# Substitutions in a Nanobody against a Bacteriocin Immunity Protein

Target, the bacteriocin immunity protein from *Lactiplantibacillus pentosus* (the sequence may be one domain of it): MDADAETLEQLIETAYQELVDNQQSISYKNGLKRMIHELRNGKGTQFVMIDLYHNFRENDMVPVMLPTNNQKLYQYTWHMLLLLREKELKNRHLISQLAETPTIFDPYL

Starting nanobody, with both chains numbered sequentially as shown: QVQLVETGGGLVQPGGSLRLSCTASGFTSDNLLATWYRQAPGKQRELVAVIVDVGDSANYTDSVRGRFTISRDNTKNMVYLQMNSLKPEDTAVYYCNVFNANSWGQGTQVTVSS

Folding the sequences together gives this model.
Amino acid sequence: MDADAETLEQLIETAYQELVDNQQSISYKNGLKRMIHELRNGKGTQFVMIDLYHNFRENDMVPVMLPTNNQKLYQYTWHMLLLLREKELKNRHLISQLAETPTIFDPYL
Amino acid sequence: QVQLVETGGGLVQPGGSLRLSCTASGFTSDNLLATWYRQAPGKQRELVAVIVDVGDSANYTDSVRGRFTISRDNTKNMVYLQMNSLKPEDTAVYYCNVFNANSWGQGTQVTVSS
């Protein structure tokens, strides 16, 4: 878990630093900063990844139009949520929170 | 345009091993997010493994964790999947993908049968 959290924090930080004011939604950028804070305060990585996906969706981000590190963050988040969805089918604990997260078909592709 | 070629599949008995290779051509990024997927007959394509350049972090679907290892060699633009302790349920066509590829390769067939 710590290695996953460190990986996610580094991915979010590089994505955040890549964003240029006036070229991306300020709400999207502020969302990334908030999620770094959440990770540092110990929020579970699975919940932060759900928040990240919603930050993309709620700000109408078009993944192919994002700068490179933001695209990498999107792809990482998408793949990790696929793995989480498989795991949670047995648990059903997070299934409602995952309802609007990606399935195997991602419109980015 | 990135082109992906998967190789290394074959027929193997349960408990056996295979090493799959993925060659990405036309792609120049030094630090990649790379994946392996598989698709068994009559099933949806599923994610098997993902690796990202940050810390060489690798993650796996639960059914292969501890048996499969994804790795990469950026100097050769290669992505690998080492598959150990193979089971009949691992039978599928395996596909790789890499960051910024917008297409799939033909895949490589893995068949685990006695």
């Amino acid at each position: 878990m710590d290695a996953d959290a460190e990986t996610l924090e580094q991915l979010i930080e590089t994505a955040y630093q890549e964003l240029v004011d006036n070229q991306q939604s300020i709400s999207y950028k502020n969302g990334l900063k908030r999620m770094i804070h959440e990770l540092r305060n110990g929020k579970g990585t699975q919940f932060v990844m759900i928040d990240l996906y919603h930050n993309f969706r709620e700000n109408d981000m078009v993944p192919v139009m994002l700068p490179t590190n933001n695209q990498k963050l999107y792809q990482y988040t998408w793949h990790m949520l696929l793995l989480l969805r498989e795991k949670e089918l047995k648990n059903r604990h997070l299934i409602s929170q995952l309802a609007e997260t990606p399935t195997i078909f991602d419109p980015y592709l | 345009q990135v082109q992906l070629v998967e190789t290394g599949g074959g027929l193997v008995q349960p408990g056996g091993s295979l090493r799959l290779s993925c060659t990405a051509s036309g792609f120049t990024s030094d630090n990649l997010l790379a994946t392996w997927y598989r698709q068994a007959p009559g099933k949806q394509r599923e994610l098997v493994a993902v690796i990202v350049d940050v810390g060489d972090s690798a993650n796996y679907t639960d059914s292969v964790r501890g048996r499969f290892t994804i790795s990469r060699d950026n100097t050769k633009n290669m992505v690998y999947l080492q598959m150990n302790s193979l089971k009949p349920e691992d039978t599928a066509v395996y596909y790789c993908n890499v960051f910024n590829a917008n297409s799939w390769g033909q895949g490589t067939q893995v068949t685990v049968s006695s």

Every structure and every binding effect described here was computed, not measured.

## CDR1 and CDR2 against the target helices

Here, L33P lowered predicted binding by a large margin, so the starting design remained the best design so far. Leu33 sat in CDR1 and packed its nonpolar side chain against Gln75 and Tyr76 on a target helix. With proline in its place, the modelling gave no reliable placement of the binder, and the new contacts could not be read. Proline is smaller than leucine and restricts the backbone, which may have disturbed this part of the loop.

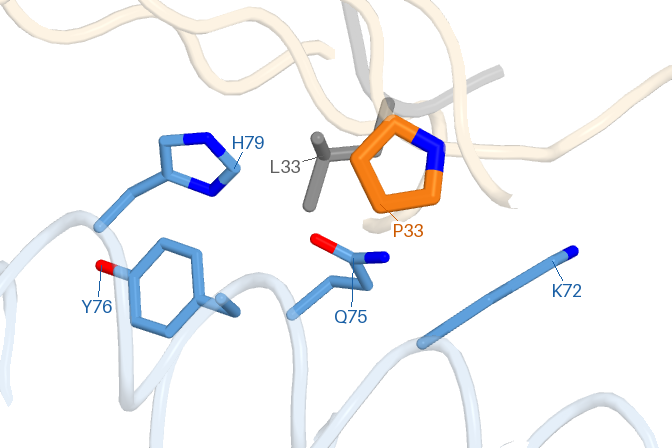
Close-up of L33P, with the old side chain in gray, the new one in orange and target residues Lys72, Gln75, Tyr76 and His79 in blue. Each close-up shows one of several predicted models, with close polar atoms joined by dashes; some don't hold up in repeat predictions, and the text doesn't count them.

All told, the V52P mutant was predicted to bind the target far more weakly than the best design so far, and it was not carried forward. Val52, in CDR2, had rested against the target's Lys72 and Tyr76. The proline version had no dependable modelled position, so what replaced those contacts is unknown. A likely reason is again proline's rigidity, which can force a loop away from the shape it held before.

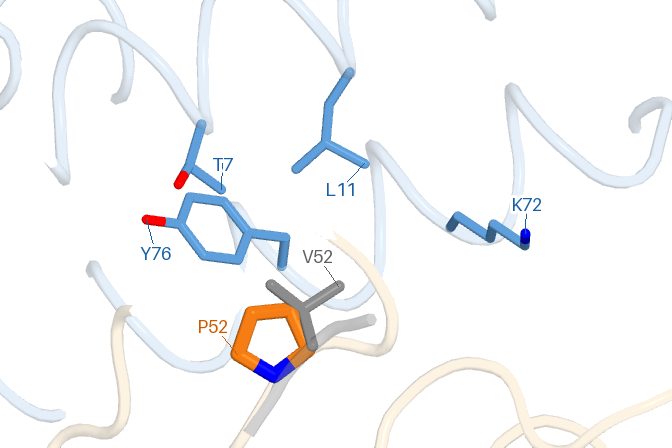
Close-up of V52P, with target residues Thr7, Leu11, Lys72 and Tyr76.

In this binder, V52Y sharply reduced predicted binding, and the best design so far was kept. The substitution replaced the same CDR2 valine, and its packing on the target's Lys72 and Tyr76, with a much larger aromatic side chain. No trustworthy arrangement emerged for the tyrosine. Its bulk may have been too great for the space that valine had filled, although the model offered no contacts to confirm this.

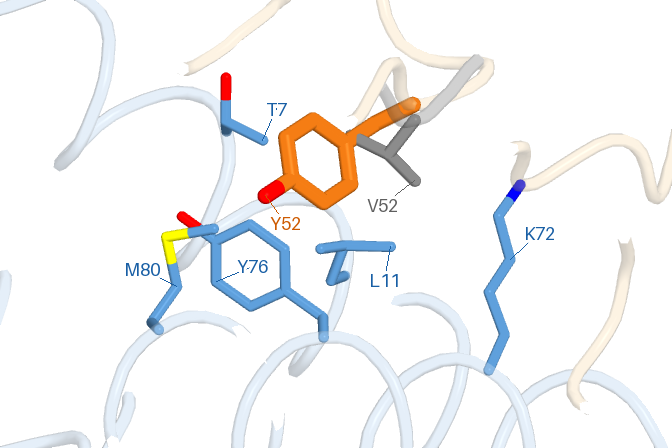
Close-up of V52Y, with target residues Thr7, Leu11, Lys72, Tyr76 and Met80.

The predicted affinity class for T35R was badly compromised, and the best design so far stood unchanged. Thr35, listed with CDR1, is a small residue that packed on the target's His79. The arginine mutant could not be placed with confidence. Arginine is far longer than threonine and carries a positive charge, so it probably did not fit where a compact, neutral side chain had been.

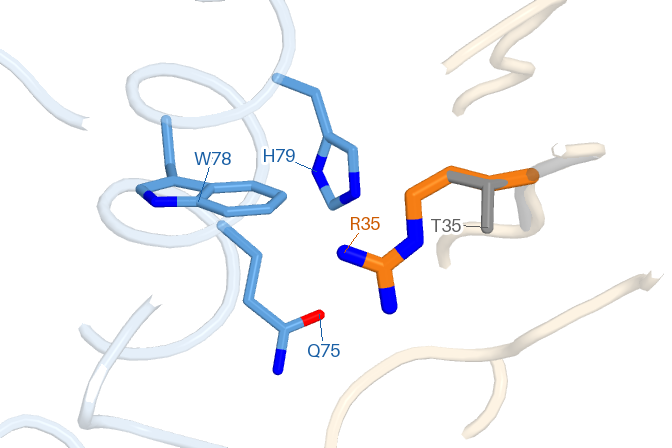
Close-up of T35R, with the variant laid onto the earlier design's pose and target residues Gln75, Trp78 and His79 drawn.

Here, T35E also lowered predicted binding severely, and the mutant was dropped. The starting point was the same: threonine against the target's His79. Glutamate brought a negative charge where arginine had brought a positive one, and once more the predicted complex was too uncertain for its contacts to be interpreted. Since both substitutions failed in the model, the added size and charge seem a more likely problem than the sign of the charge.

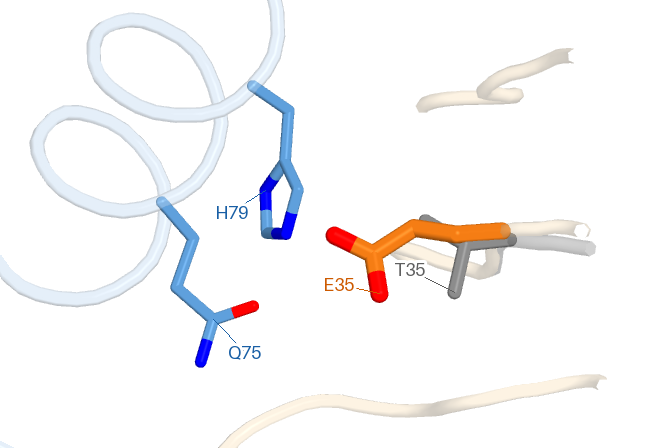
Close-up of T35E, with target residues Gln75 and His79.

## The tips of CDR1 and CDR3

All told, the double mutant L32D and N100Q was predicted to bind the target more strongly, and it became the best design so far. Leu32, in CDR1, had made no steady contact with the target, while Asp32 came into marginal contact with Lys72. In CDR3, Asn100 had only grazed Gln71 and Gln75, and Gln100 did much the same. The opposite charges of Asp32 and the target's Lys72 may have helped, but the two substitutions were never separated, so neither can be given the credit.

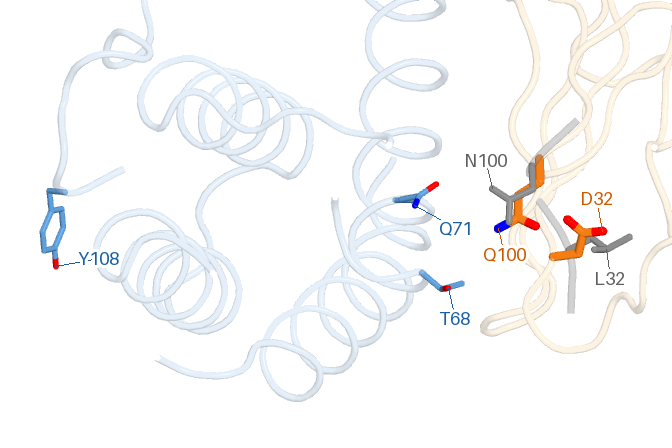
Close-up of L32D and N100Q, with target residues Thr68, Gln71 and Tyr108.

## CDR2 and its CDR1 neighbors

In this binder, N59M greatly reduced predicted binding, and the double mutant remained the best design so far. Asn59, in CDR2, had formed a hydrogen bond to the target's Asp4 and packed on Met80. No firm position could be assigned to the methionine version. Methionine is longer than asparagine and cannot form that side-chain hydrogen bond, so the exchange probably cost the binder a polar contact.

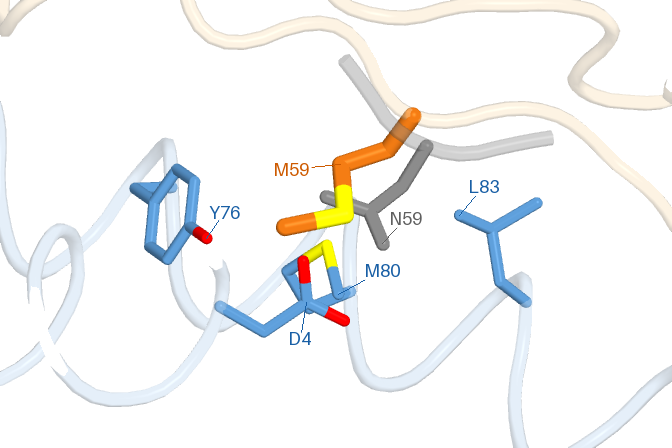
Close-up of N59M, with target residues Asp4, Tyr76, Met80 and Leu83.

The predicted affinity class for V52L was heavily compromised, leaving the best design so far in place. By this stage Val52 packed on the target's Leu11, Lys72 and Tyr76, and Leu52 touched the same three residues. The recorded change lay next door, where the binder's Val54 lost its packing on Leu11. Leucine is slightly larger than valine and may have crowded its neighbor, but this one lost contact hardly accounts for so large a drop.

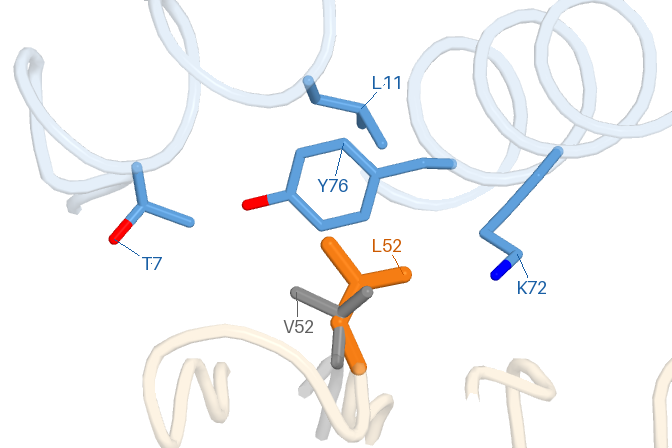
Close-up of V52L, with target residues Thr7, Leu11, Lys72 and Tyr76.

Here, T35N lowered predicted binding, though less drastically than the charged substitutions at this position, and it was not kept. Thr35 had packed on the target's His79. Asn35 preserved that packing and added a hydrogen bond to the same histidine. The contacts therefore do not explain the loss. Asparagine is somewhat larger and more polar than threonine, and the gain of one bond may not have covered the cost of fitting it in.

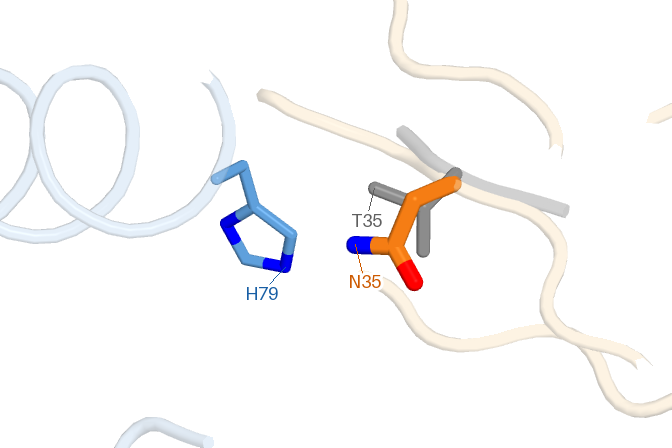
Close-up of T35N, with target residue His79.

All told, the V50Q mutant was predicted to bind the target much more weakly, and the best design so far was retained. Val50, in CDR2, had set a compact nonpolar side chain against the target's His79. With glutamine, the calculation did not settle on a believable complex. Glutamine is longer and polar, and burying its amide group without a good partner would be expected to carry a penalty.

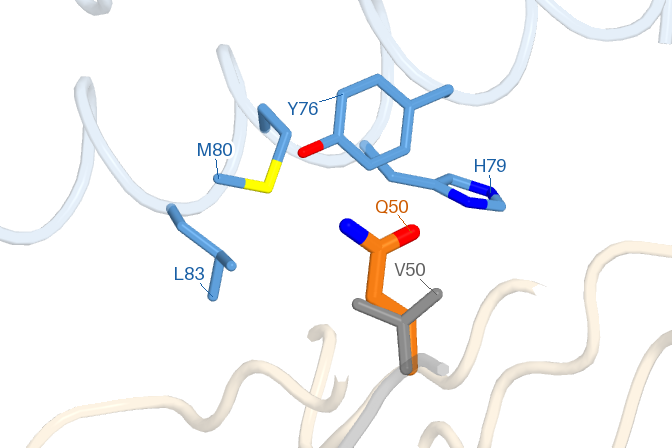
Close-up of V50Q, with target residues Tyr76, His79, Met80 and Leu83.

In this binder, L33V reduced predicted binding, and the mutant was set aside. Leu33 had packed on the target's Gln75 and Tyr76. Val33 kept Gln75, picked up Lys72 and lost Tyr76. Elsewhere in the binder, Asn31 gained packing on Lys72, while Phe99 gave up its packing on Thr68 and Lys72. Valine is shorter than leucine, so it probably filled the space beside Tyr76 less well.

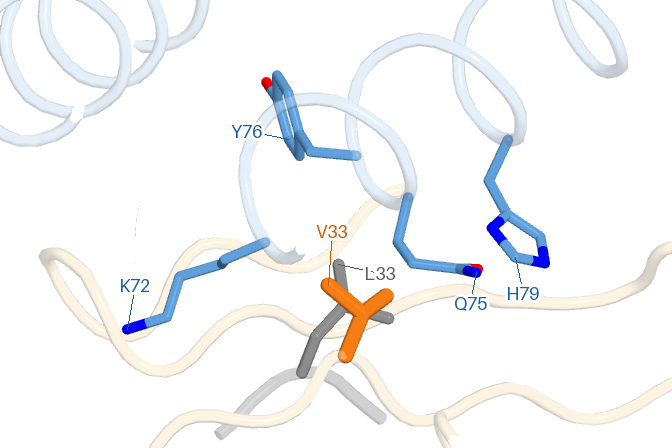
Close-up of L33V, with target residues Lys72, Gln75, Tyr76 and His79.

## CDR3 residue 99

The predicted affinity class for F99Y was compromised, and the best design so far did not change. Phe99, in CDR3, had spread its aromatic ring over the target's Thr68, Gln71, Lys72 and Gln75. Tyr99 packed only on Thr68, and its backbone formed a hydrogen bond to Gln75. Tyrosine differs from phenylalanine by one polar hydroxyl group, which may have been poorly accommodated here, and the new bond did not make up for the lost packing.

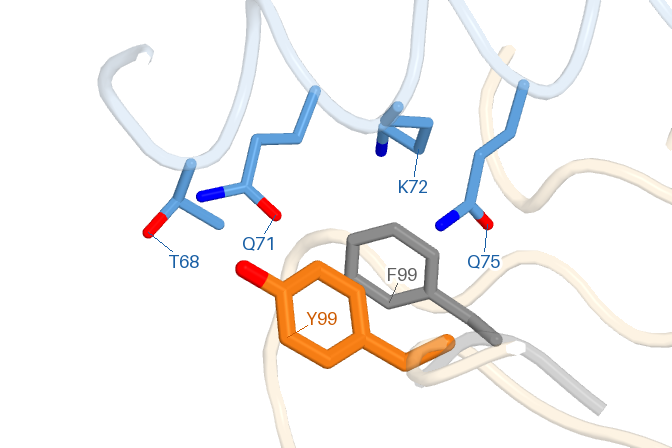
Close-up of F99Y, with target residues Thr68, Gln71, Lys72 and Gln75.

Here, F99L raised predicted binding, and the mutant became the best design so far. Leu99 gave up the ring's contact with the target's Thr68 but still packed on Gln71, Lys72 and Gln75. At a distance from the substitution, the binder's framework residue Gln44 gained packing on the target's Phe105. The result suggests that a nonpolar side chain was useful at this position while an aromatic ring was not required.

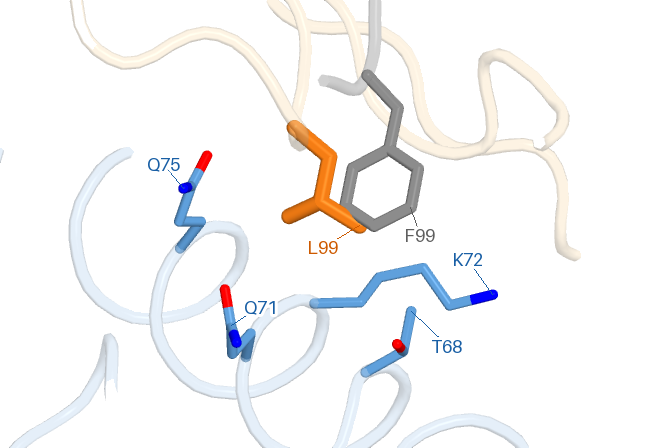
Close-up of F99L, with target residues Thr68, Gln71, Lys72 and Gln75.

## Residue 35 beside His79

All told, the T35G mutant was predicted to bind the target far more weakly, and the best design so far was left as it was. Threonine had again been packing on the target's His79. Glycine has no side chain to offer in its place, and the resulting complex could not be modelled reliably. The loss of that packing, together with the extra backbone freedom glycine allows, is a plausible cause.

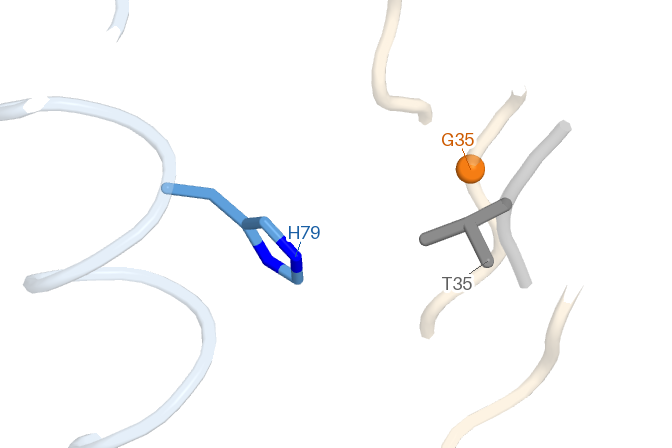
Close-up of T35G, with target residue His79.

In this binder, T35A reduced predicted binding, by less than glycine had, and it was not carried forward. Alanine keeps a single methyl group, and Ala35 made only a faint contact with the target's His79. The neighboring framework residue Tyr37 also lost its packing on that histidine. The smaller side chain probably left the area around His79 less well filled.

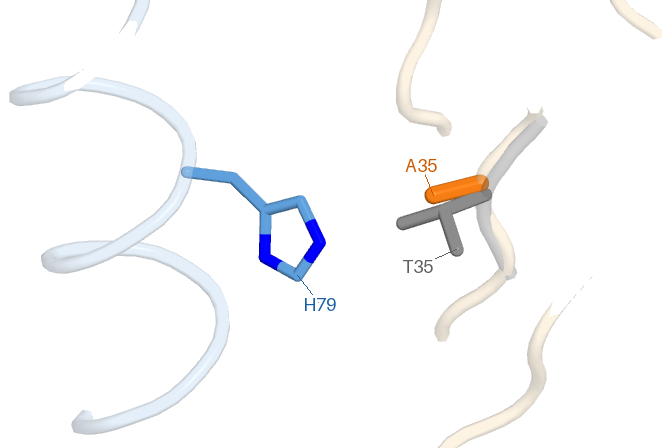
Close-up of T35A, with target residue His79.

## The outer edge of CDR2 and CDR1 residue 30

The predicted affinity class for S57R was essentially unaltered, so the best design so far was kept. Ser57, in CDR2, had packed on the target's Thr7. Arg57 held that contact, added packing on Ala3 and formed a salt bridge with Asp4. These gains brought no predicted benefit, perhaps because holding a long, flexible, charged side chain in place cost about as much as the new contacts returned.

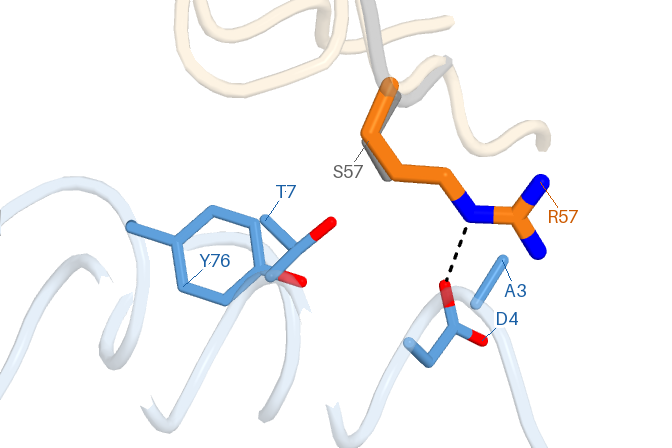
Close-up of S57R, with target residues Ala3, Asp4, Thr7 and Tyr76.

Here, D30S raised predicted binding, and the mutant became the best design so far. Residue 30 lies in CDR1, and neither the original aspartate nor the new serine made a steady contact with the target. The substitution removed a negative charge and shortened the side chain, but the contacts do not show why that should have helped.

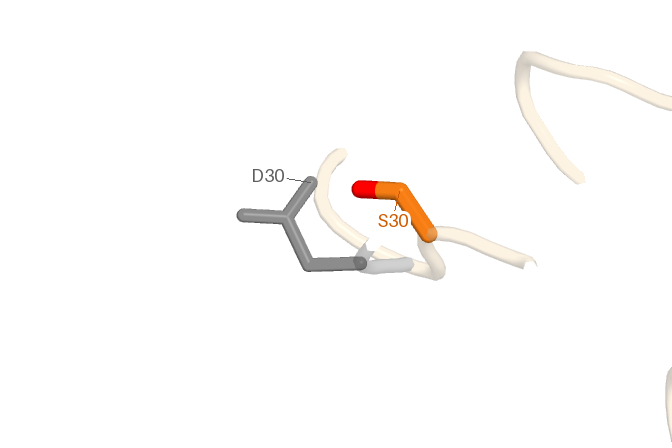
Close-up of D30S, where no target residue lies close enough to be drawn.

All told, the N59R mutant was predicted to bind the target more weakly, and it was not adopted. In the best design so far, Asn59 packed on the target's Met80. Arg59 kept that packing and gained a salt bridge with Asp4, while the binder's Ser57 lost its contact with Thr7. Arginine's greater length may have disturbed this edge of CDR2 by more than the salt bridge repaid.

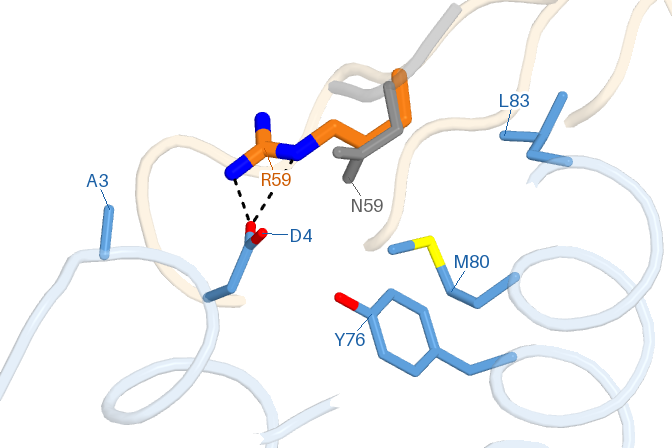
Close-up of N59R, with target residues Ala3, Asp4, Tyr76, Met80 and Leu83.

## The final complex

The best design overall was the D30S mutant, which also carried L32D, N100Q and F99L. It was predicted to bind far more strongly than the starting nanobody, and its interface was modelled with confidence.

Final nanobody: QVQLVETGGGLVQPGGSLRLSCTASGFTSSNDLATWYRQAPGKQRELVAVIVDVGDSANYTDSVRGRFTISRDNTKNMVYLQMNSLKPEDTAVYYCNVLQANSWGQGTQVTVSS

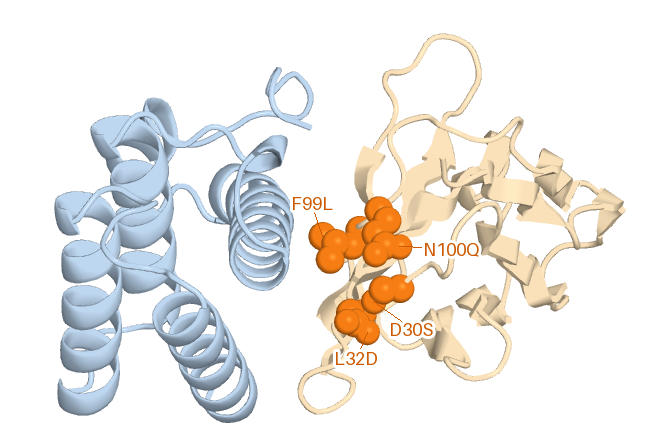
The whole final complex, with the target in pale blue, the binder in pale orange and the side chains that differ from the start shown as orange spheres.

## What this target wants from a binder

The predictions favored a compact, mostly nonpolar surface laid against the target helix that carries Lys72, Gln75, Tyr76 and His79. At position 33 they favored leucine, as both valine and proline lost ground. At position 52 they favored valine over proline, tyrosine and even the closely similar leucine. Valine was also preferred to glutamine at position 50, the only alternative tried there.

Position 35, against His79, was the most exacting. Threonine outperformed smaller residues (glycine and alanine), a similar-sized polar one (asparagine) and both charged ones (arginine and glutamate). At position 99, the predictions favored leucine over phenylalanine, and phenylalanine over tyrosine, which points to a nonpolar side chain without a need for a ring.

Near Asp4, a new salt bridge was no guarantee of improvement. Arginine was neutral at position 57 and unfavorable at position 59, where asparagine was also preferred to methionine. Serine was favored over aspartate at position 30 for reasons the contacts leave open. Asp32 and Gln100 were favored only as a pair, so their separate contributions remain unknown.

Several contacts were never varied and can only be described. Asp53 formed a salt bridge with the target's Lys72, Thr61 a hydrogen bond to Glu86, and Leu47 packed on His79, Leu82 and Leu83. Glu46 lay close to Glu86, a pairing of like charges that remained in the final design. On this evidence, the predictions advise against proline at positions 33 and 52, against bulk or charge at position 35, and against judging a substitution by its count of new contacts alone.